# Side-chain replacements in a nanobody against a gammaproteobacterial adhesin

Target, an adhesin from Gammaproteobacteria: MRMIFTFIFLLPALALADTTTYLCNYGSYSDQEGNHKVKNKFELNFIVDKDTSKSYLLGNNGSSEVKLFESSDQLAFIEITATGNLMTTAIDSKFNSVHSRNSIMFGEMLPSQYYGKCEVK

Starting nanobody (both chains are numbered sequentially, not by an antibody scheme): QVQLQESGGGLVQAGGSLRLSCKASGIDVQAYDMTWYRQAPGKERELVALISAEGYTKTVDSVKGRFTISRDNVQNTVYLEMNNLKPEDTAVYYCNAEDLSGVDHYWGQGTQVTVSS

This is the structural model for those sequences.
């Protein structure tokens, strides 16, 4: 009596990603001591995945999930970091952007606002 | 690859001084929030001092006036100057880097500080 094992290969469905990337660059910032130029490159890379309705902020060595709020004339990404800092990024219809760091460290407020522009990829 | 290398730890008498260094490669320390943490045996890792990318410095109350954080952008190094050391400062001290987005985190291997009474 011969037993025939039929191997069914389940190929993973190749899904076309429906994603939008916002690449933002910031050249200046303000804090409690006034306005400043950004001395080093400061770039944020946001991915919006429409298939999962999730958004991510990409780093050099990982990513963080962020909350997206959309309206007809703006985008906002909301991030709470692992250390509890609130960070928000707003993008207007002309792709101007503000990235805000609202940090409280050792009982003191350390706020900063970064100004720049984004590109859609 | 990004690396953070702590050095300058050791055995010191109470009331003594040490300077810890955190030398970075693969990142520019000026573009990061740089933090010193410490962990004593059987305890949680705790914040000690921070120098933000914007250049603000903070220290925890228990070391205020005794510890000073600074950075040297040419040497790409963050320092923790520790004065008037106490036995309760005994711990492994770790350097941490976090970028302005809060996504990238890097840790050093740590350096032991032991303060004898």
């Amino acid at each position: 009596m011969r037993m025939i094992f039929t191997f069914i290969f389940l190929l993973p469905a190749l899904a076309l990603a429906d994603t939008t990337t916002y690449l933002c660059n910031y050249g200046s910032y303000s804090d409690q001591e006034g306005n400043h130029k950004v001395k080093n490159k400061f770039e944020l890379n946001f991915i919006v995945d429409k298939d999962t309705s999730k958004s991510y902020l990409l780093g050099n060595n990982g990513s963080s999930e962020v909350k997206l709020f959309e309206s007809s004339d703006q985008l906002a990404f909301i991030e709470i970091t692992a250390t509890g800092n609130l960070m928000t990024t707003a993008i207007d219809s002309k792709f101007n952007s503000v990235h805000s760091r609202n940090s409280i460290m050792f009982g003191e407020m350390l706020p900063s606002q970064y100004y720049g522009k984004c590109e859609v990829k | 690859q990004v690396q953070l290398q702590e050095s300058g730890g050791g055995l010191v008498q109470a009331g003594g001084s040490l300077r810890l260094s955190c030398k970075a490669s693969g990142i520019d320390v000026q573009a990061y929030d740089m933090t010193w943490y410490r962990q004593a045996p059987g305890k949680e890792r705790e914040l000690v001092a921070l120098i933000s990318a914007e250049g603000y410095t903070k220290t925890v109350d228990s070391v205020k006036g005794r510890f000073t954080i600074s950075r040297d952008n040419v040497q790409n190094t963050v320092y923790l100057e520790m004065n008037n050391l106490k036995p309760e400062d005994t711990a492994v001290y770790y350097c941490n880097a976090e970028d302005l987005s809060g996504v990238d985190h890097y840790w050093g291997q740590g350096t032991q500080v032991t303060v004898s009474s």

Every structure and outcome here is a computed prediction, and none comes from a measurement.

## 1. Leu50→Ile + Ser101→Glu

The starting nanobody is the parent sequence, the best design so far. Its Leu50, in CDR2, rests on target Met105, and its Ser101, in CDR3, lies against target Leu57. With Leu50→Ile + Ser101→Glu, the complex is predicted to be much less stable.

No reliable binding geometry emerges. A carboxylate beside a leucine could be costly to bury, although this design alone cannot separate the two replacements. Neither is kept.

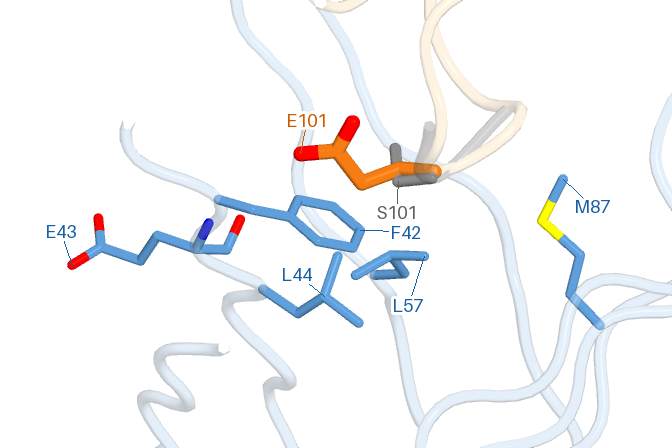
Ser101→Glu near target Phe42, Leu44 and Leu57, with the old side chain gray, the new one orange and target residues blue. Each close-up shows one of several predicted models, with close polar atoms joined by dashes; the discussion ignores those that don't recur across predictions.

## 2. Asp28→Pro + Ser101→Glu

Binder Asp28, in CDR1, only grazes target Asn40, while Ser101 contacts target Leu57. Upon Asp28→Pro + Ser101→Glu, the complex is expected to form far less readily.

Again the binder has no dependable placement. Glu101 is common to both designs, which casts suspicion on a long, charged side chain at this nonpolar spot. The parent sequence stands.

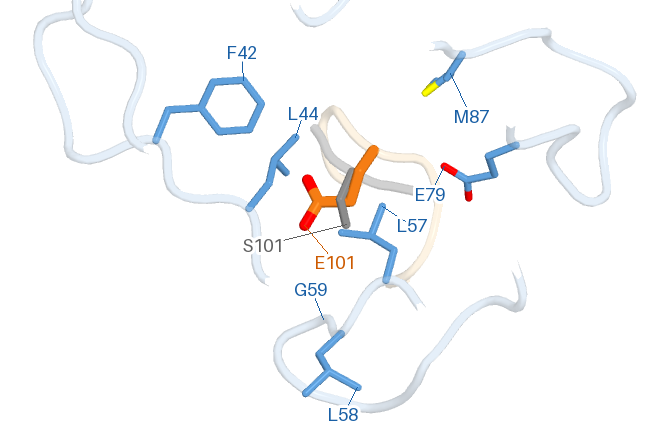
Ser101→Glu with target Phe42, Leu57, Glu79 and Met87.

## 3. Leu100→Asp + Asp104→Ser

In CDR3, Leu100 nestles against target Phe42, Arg101 and Tyr114. Binder Asp104 lies on target Gly59 and Asn60 and hydrogen-bonds to the backbone of Asn60 and Asn61. If Leu100→Asp + Asp104→Ser is built in, the target is predicted to find the binder a far looser partner.

The arrangement of the complex becomes uncertain. Aspartate is a poor stand-in for leucine among aromatic rings, and serine may not reach the target backbone. Either could be responsible, and both are dropped.

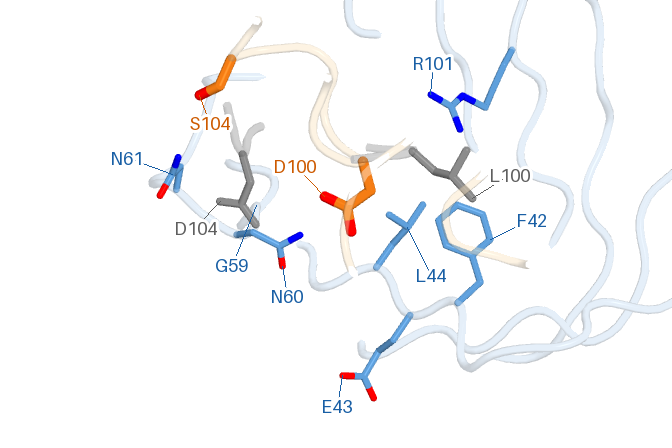
Leu100→Asp + Asp104→Ser with target Phe42, Arg101 and Gly59 to Asn61.

## 4. Asp28→Ile + Glu54→Gly

Binder Asp28 brushes target Asn40. Glu54, in CDR2, forms a salt bridge with target Arg101, hydrogen-bonds to Ser112 and Tyr114, and leans on Tyr29 and Ser112. Relative to the parent sequence, Asp28→Ile + Glu54→Gly gives a poorer predicted binder.

Ile28 is as marginal as the aspartate, and Gly54 retains only a faint touch on target Tyr29. Binder Tyr56 loses its hydrogen bond to target Asp31, and Lys58 leaves target Phe106. New contacts from Leu50 to target Leu110 and from the Leu100 backbone to target Arg101 do not compensate. Losing the glutamate's polar network is the likely cost, and the pair is set aside.

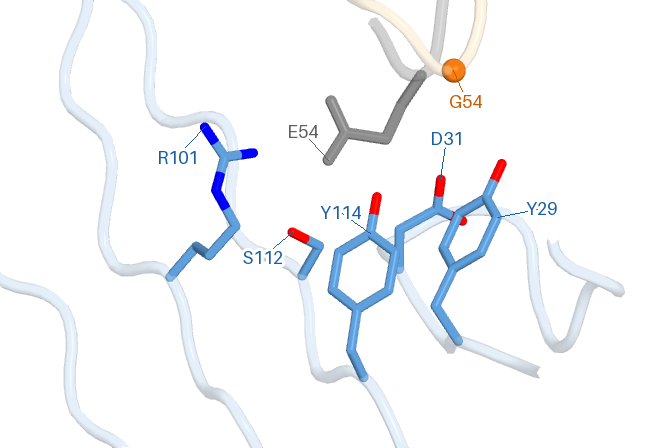
Glu54→Gly with target Tyr29, Arg101, Ser112 and Tyr114.

## 5. Asp99→Asn + Leu100→Phe

Asp99, in CDR3, has no lasting contact with the target, whereas Leu100 sits against target Phe42, Arg101 and Tyr114. Assuming the binder acquires Asp99→Asn + Leu100→Phe, the modelled complex is much less stable.

The binder finds no well-defined position. Phenylalanine preserves hydrophobicity, so its size or flat shape may be the difficulty, though removing the charge at 99 could also disturb the loop. The parent sequence is retained.

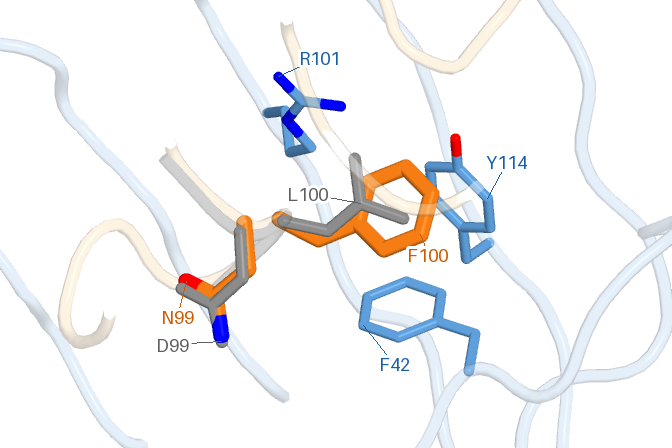
Asp99→Asn + Leu100→Phe with target Phe42, Arg101 and Tyr114.

## 6. Asp104→Ile + Tyr106→Leu

Binder Asp104 hydrogen-bonds to the backbone of target Asn60 and Asn61, and Tyr106, at the end of CDR3, skims the same residues. Upon Asp104→Ile + Tyr106→Leu, the complex is predicted to form less readily.

Ile104 still meets target Asn60 but makes no hydrogen bonds, Leu106 has no steady contact, and binder Val103 picks up target Gly62. The loss probably reflects backbone groups on the target loop losing their polar partner. Neither replacement is carried forward.

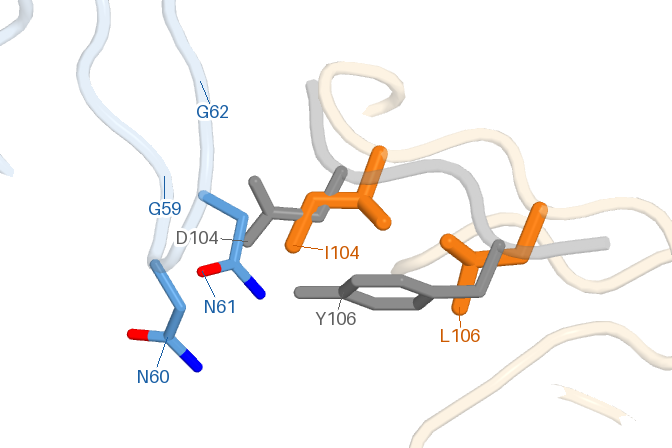
Asp104→Ile + Tyr106→Leu beside target Gly59 to Gly62.

## 7. Glu98→His + Asp104→Gly

Glu98, in CDR3, lightly touches target Thr81, Thr83 and Met87, and Asp104 holds the target loop at Asn60. With Glu98→His + Asp104→Gly engineered in, the target is expected to find the binder a much looser partner.

No trustworthy complex results. Glycine removes the carboxylate and may make CDR3 more flexible, while the histidine's share is unknown. The parent sequence stays.

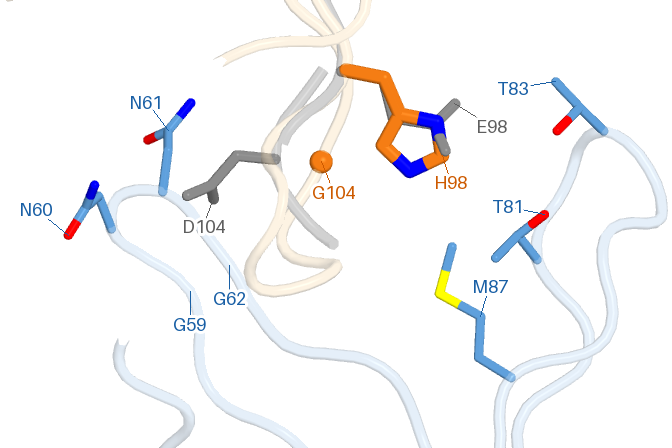
Glu98→His + Asp104→Gly, laid onto the parent sequence's pose, with target Asn60, Asn61, Thr81, Thr83 and Met87.

## 8. Leu100→Trp + Tyr106→Pro

Binder Leu100 contacts target Phe42, Arg101 and Tyr114, while Tyr106 sits at the fringe of target Asn60 and Asn61. Against the parent sequence, Leu100→Trp + Tyr106→Pro makes a far poorer binder in the prediction.

The docking is unresolved. An indole may be too large for the space leucine fills, and proline could distort the base of CDR3. Both are discarded.

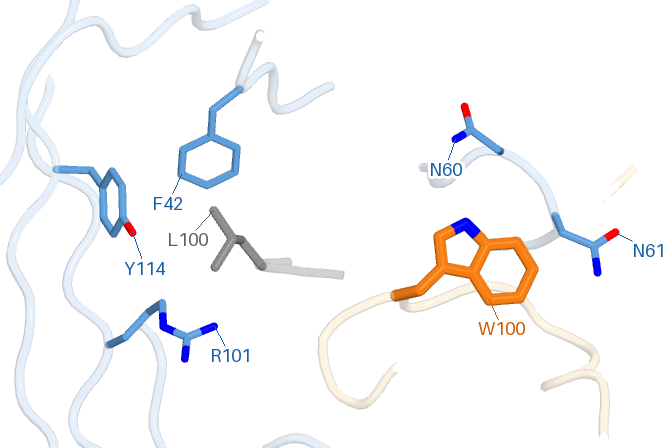
Leu100→Trp, laid onto the parent sequence's pose, with target Phe42, Arg101 and Tyr114.

## 9. Leu100→Trp + Asp104→Arg

Binder Leu100 supplies packing around target Phe42, and Asp104 supplies hydrogen bonds to the target backbone at Asn60 and Asn61. Should the binder acquire Leu100→Trp + Asp104→Arg, the complex is computed to be far less stable.

Its geometry cannot be assigned with confidence. Besides the bulk at 100, arginine puts a hydrogen-bond donor where an acceptor was, so both CDR3 contacts plausibly suffer. The parent sequence is unchanged.

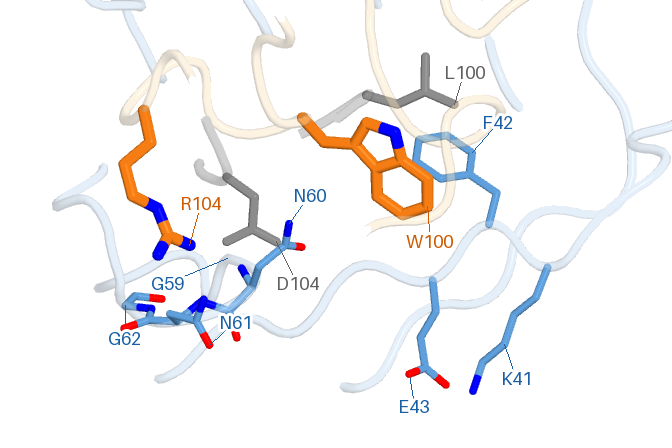
Leu100→Trp + Asp104→Arg with target Phe42 and Gly59 to Gly62.

## 10. Asp33→Lys + Asp104→Tyr

Asp33, in CDR1, forms a salt bridge with target Arg101, and Asp104 binds the backbone of the target's Asn60 loop. Upon Asp33→Lys + Asp104→Tyr, the complex is expected to form less readily.

The binder's placement is doubtful. Lysine would face a like charge in target Arg101, and tyrosine is unlikely to reproduce aspartate's short-range hydrogen bonds. The two effects cannot be separated, and neither replacement is kept.

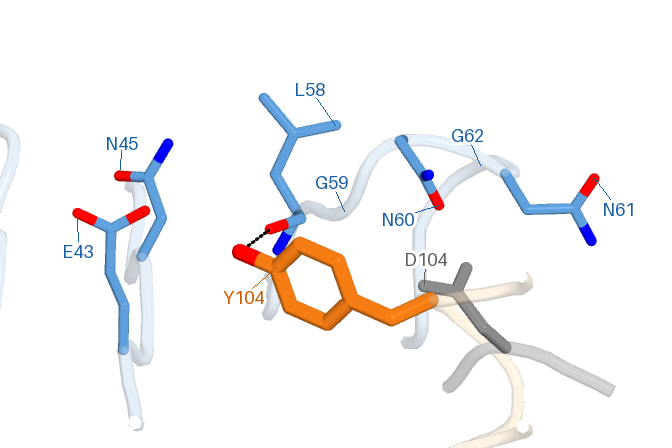
Asp104→Tyr with target Leu58 to Gly62.

## 11. Asp28→Pro + Leu50→Ile

Binder Asp28 makes glancing contact with target Asn40, and Leu50 rests on target Met105. If Asp28→Pro + Leu50→Ile is introduced, the target is predicted to find the binder a tighter partner.

Pro28 now sits firmly against target Asn40, and Ile50 preserves the contact with Met105. Proline may steady CDR1, while isoleucine suits both a β-strand and a nonpolar neighbour. Credit cannot be divided, but each appeared earlier alongside Ser101→Glu, which now looks like the cause of the losses in designs 1 and 2. This design becomes the parent sequence.

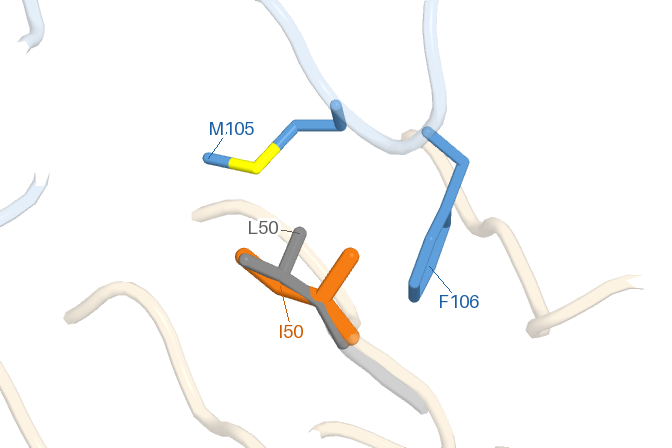
Leu50→Ile with target Met105 and Phe106.

## 12. Pro28→Thr + Ser101→Leu

Binder Pro28 lies against target Asn40, and Ser101 against target Leu57. Relative to the new parent sequence, Pro28→Thr + Ser101→Leu yields a much poorer predicted binder.

There is no credible docked structure. Leucine should suit target Leu57 chemically, so its failure alongside that of glutamate suggests that position 101 has little room. Giving up the proline may add to the loss. Pro28 and Ser101 remain.

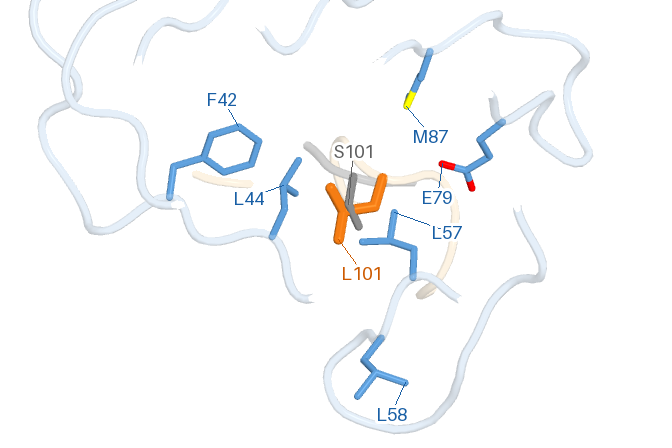
Ser101→Leu with target Phe42, Leu44, Leu57 and Met87.

## 13. Leu100→Lys + Asp104→Asn

Binder Leu100 packs against target Phe42, Arg101 and Tyr114, and Asp104 hydrogen-bonds to the target's Asn60 loop. With Leu100→Lys + Asp104→Asn, the complex is predicted to be much less stable.

No settled binding mode appears. Lysine would bring a positive charge into a largely nonpolar site beside an arginine. Asparagine keeps aspartate's shape without its charge, but its own effect is hidden by the accompanying change. Both are dropped.

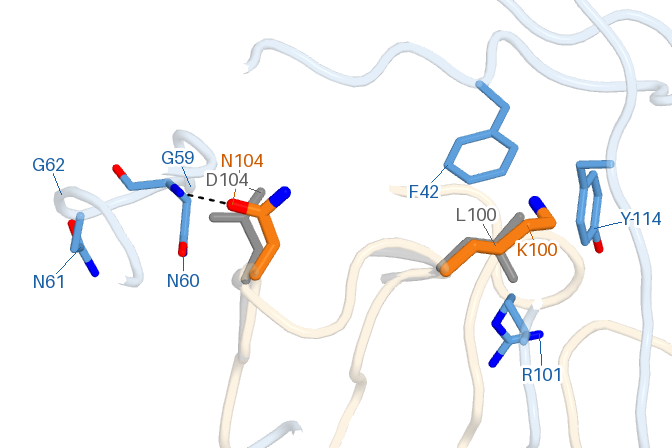
Leu100→Lys + Asp104→Asn with target Phe42, Asn60, Asn61, Arg101 and Tyr114.

## 14. Gln30→Glu + Lys58→Arg

Gln30, in CDR1, just reaches target Asn40. Lys58, in CDR2, runs along target Met105, Phe106, Glu108 and Leu110, forming a salt bridge with Glu108. Upon Gln30→Glu + Lys58→Arg, the complex is computed to form more readily.

Glu30 packs against target Asn40 and hydrogen-bonds to it. Arg58 keeps the salt bridge and the other contacts except Met105. The new hydrogen bond is a plausible source of the gain, though the guanidinium may also pair better with target Glu108. Both replacements enter the parent sequence.

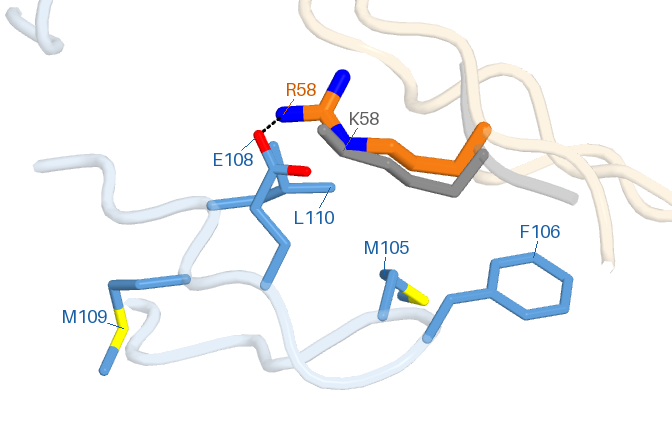
Lys58→Arg with target Met105, Phe106, Glu108 and Leu110.

## 15. Tyr32→Asn + Tyr106→Leu

Tyr32, in CDR1, has no consistent target contact, and binder Tyr106 only skims target Asn60 and Asn61. If Tyr32→Asn + Tyr106→Leu is engineered in, the target is expected to find the binder an essentially unchanged partner.

Neither new side chain engages the target, although binder Asp104 gains a hydrogen bond to target Asn60. Both rings seem dispensable for the interface, which points to Asp104→Ile as the main cost in design 6. The parent sequence keeps its tyrosines.

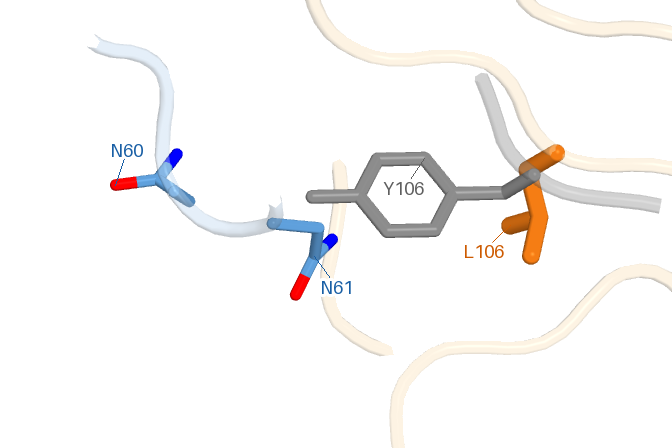
Tyr106→Leu with target Asn60 and Asn61.

## 16. Glu54→Leu + Gly102→Asp

Binder Glu54 links target Arg101, Ser112 and Tyr114 through a salt bridge and hydrogen bonds. Gly102, in CDR3, lies at the edge of target Glu79, Thr81 and Met87. Compared with the parent sequence, Glu54→Leu + Gly102→Asp makes a far poorer binder in the model.

The complex has no reliable geometry. Leucine, like glycine earlier, cannot supply the polar bonds at 54, and Asp102 may be repelled by target Glu79. Neither is adopted.

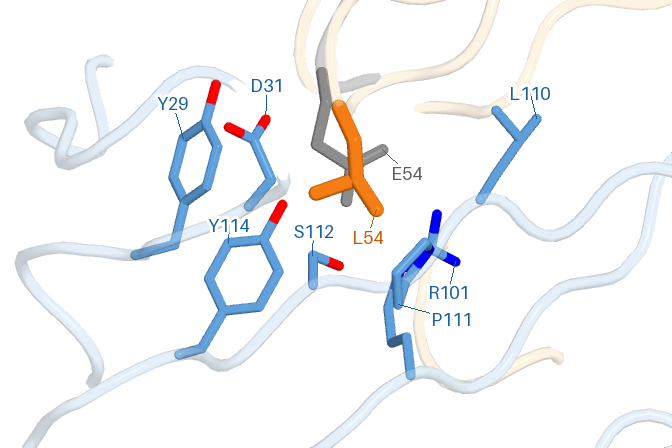
Glu54→Leu, laid onto the parent sequence's pose, with target Tyr29, Arg101, Ser112 and Tyr114.

## 17. Ala31→Leu + Thr57→Ala

Ala31, in CDR1, touches target Asn40, while Thr57, in CDR2, has no steady target contact. Assuming the binder acquires Ala31→Leu + Thr57→Ala, the complex is predicted to be more stable.

Leu31 keeps target Asn40 and extends to Phe42, while Ala57 stays out of contact. The binder's Leu100 backbone gains a hydrogen bond to target His99. Binder Arg58 trades its packing on target Glu108 and Leu110 for Met105, retaining the salt bridge. Added nonpolar contact with Phe42 is the likeliest benefit, though an indirect effect of Ala57 is possible. This becomes the parent sequence.

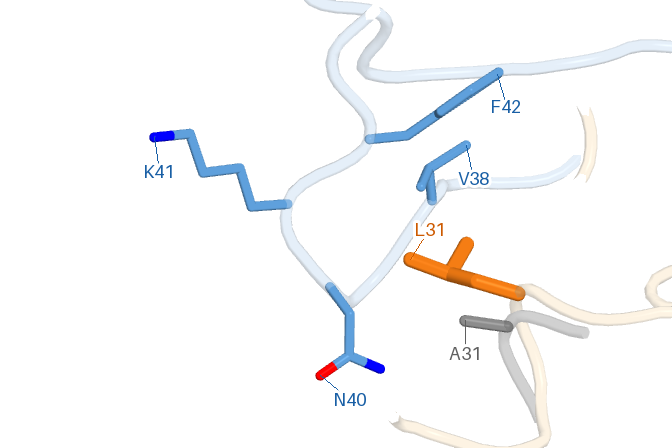
Ala31→Leu with target Val38, Asn40, Lys41 and Phe42.

## 18. Tyr32→Ala + Gly102→Ala

In this parent sequence, Tyr32 grazes target Asn60, and Gly102 grazes target Glu79 and Met87. Upon Tyr32→Ala + Gly102→Ala, the complex is expected to form about as readily as before.

Ala32 makes no contact, and Ala102 settles against target Thr81 and Met87, but the Leu100 backbone loses its hydrogen bond to target His99. A methyl group appears to fit at 102, with any benefit perhaps offset by that loss. The pair is not carried forward.

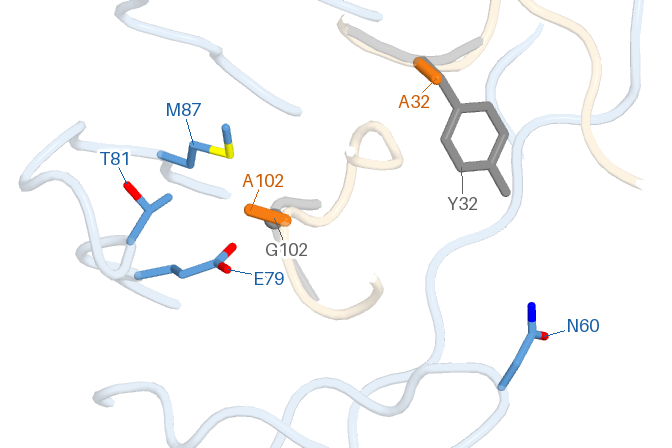
Tyr32→Ala + Gly102→Ala with target Asn60, Glu79, Thr81 and Met87.

## 19. Pro28→Gly + Glu30→Gly

Binder Pro28 packs against target Asn40, and Glu30 hydrogen-bonds to it. With Pro28→Gly + Glu30→Gly built in, the target is predicted to find the binder a looser partner.

Neither glycine holds a target contact, and the bond from the Leu100 backbone to target His99 disappears. The side chains around Asn40 probably contribute, and two glycines may also slacken CDR1. The parent sequence is retained.

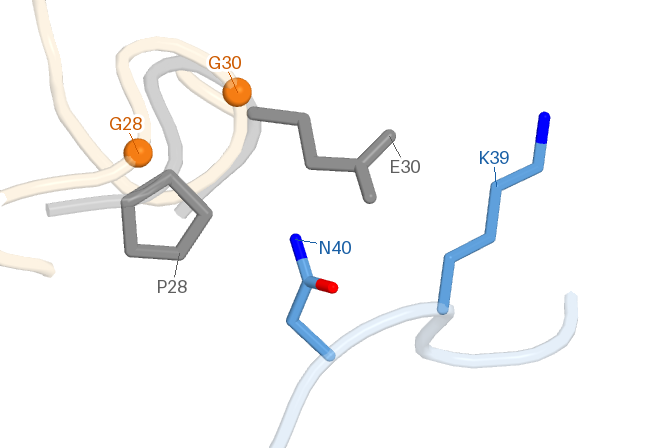
Pro28→Gly + Glu30→Gly with target Lys39 and Asn40.

## What the predictions favor for this target

The best design is design 17, which carries Asp28→Pro + Gln30→Glu + Ala31→Leu + Leu50→Ile + Thr57→Ala + Lys58→Arg. It has a confidently modelled interface and is predicted to bind far better than the starting nanobody.

Final sequence: QVQLQESGGGLVQAGGSLRLSCKASGIPVELYDMTWYRQAPGKERELVAIISAEGYARTVDSVKGRFTISRDNVQNTVYLEMNNLKPEDTAVYYCNAEDLSGVDHYWGQGTQVTVSS

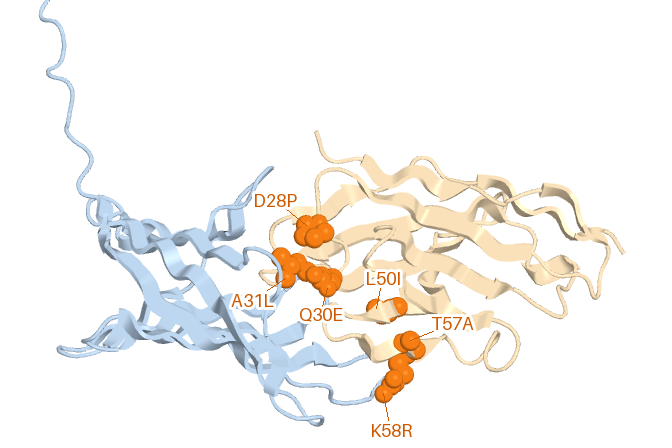
The final complex, with the target pale blue, the binder pale orange and side chains that differ from the start as orange spheres.

Because replacements came in pairs, the preferences at single positions are inferences. At the core, the predictions favor leucine at binder position 100 against target Phe42, Arg101 and Tyr114, and a small residue at 101, flanked by Val103, against target Leu57. They favor carboxylates at 33 and 54 around target Arg101, with Glu54 also bonding to Ser112 and Tyr114, and aspartate at 104 for the backbone of target Asn60 and Asn61.

The gains come around this core. In CDR1, the predictions favor proline at 28 and a hydrogen-bonding glutamate at 30 against target Asn40, with leucine at 31 reaching Phe42. Target Met105 and Phe106 are covered by binder Ile50 and framework residues Leu47 and Val60, and a basic side chain at 58 pairs with target Glu108. Binder Tyr56, never varied, hydrogen-bonds to target Asp31 and packs against Glu33 and Leu110.

The predictions argue against charged or aromatic residues at binder position 100, long side chains at 101, removing the acids at 33, 54 or 104, and stripping 28 and 30 to glycine. Binder positions 32 and 106 accept the modest substitutions of designs 15 and 18, as 102 accepts alanine, but with no predicted gain.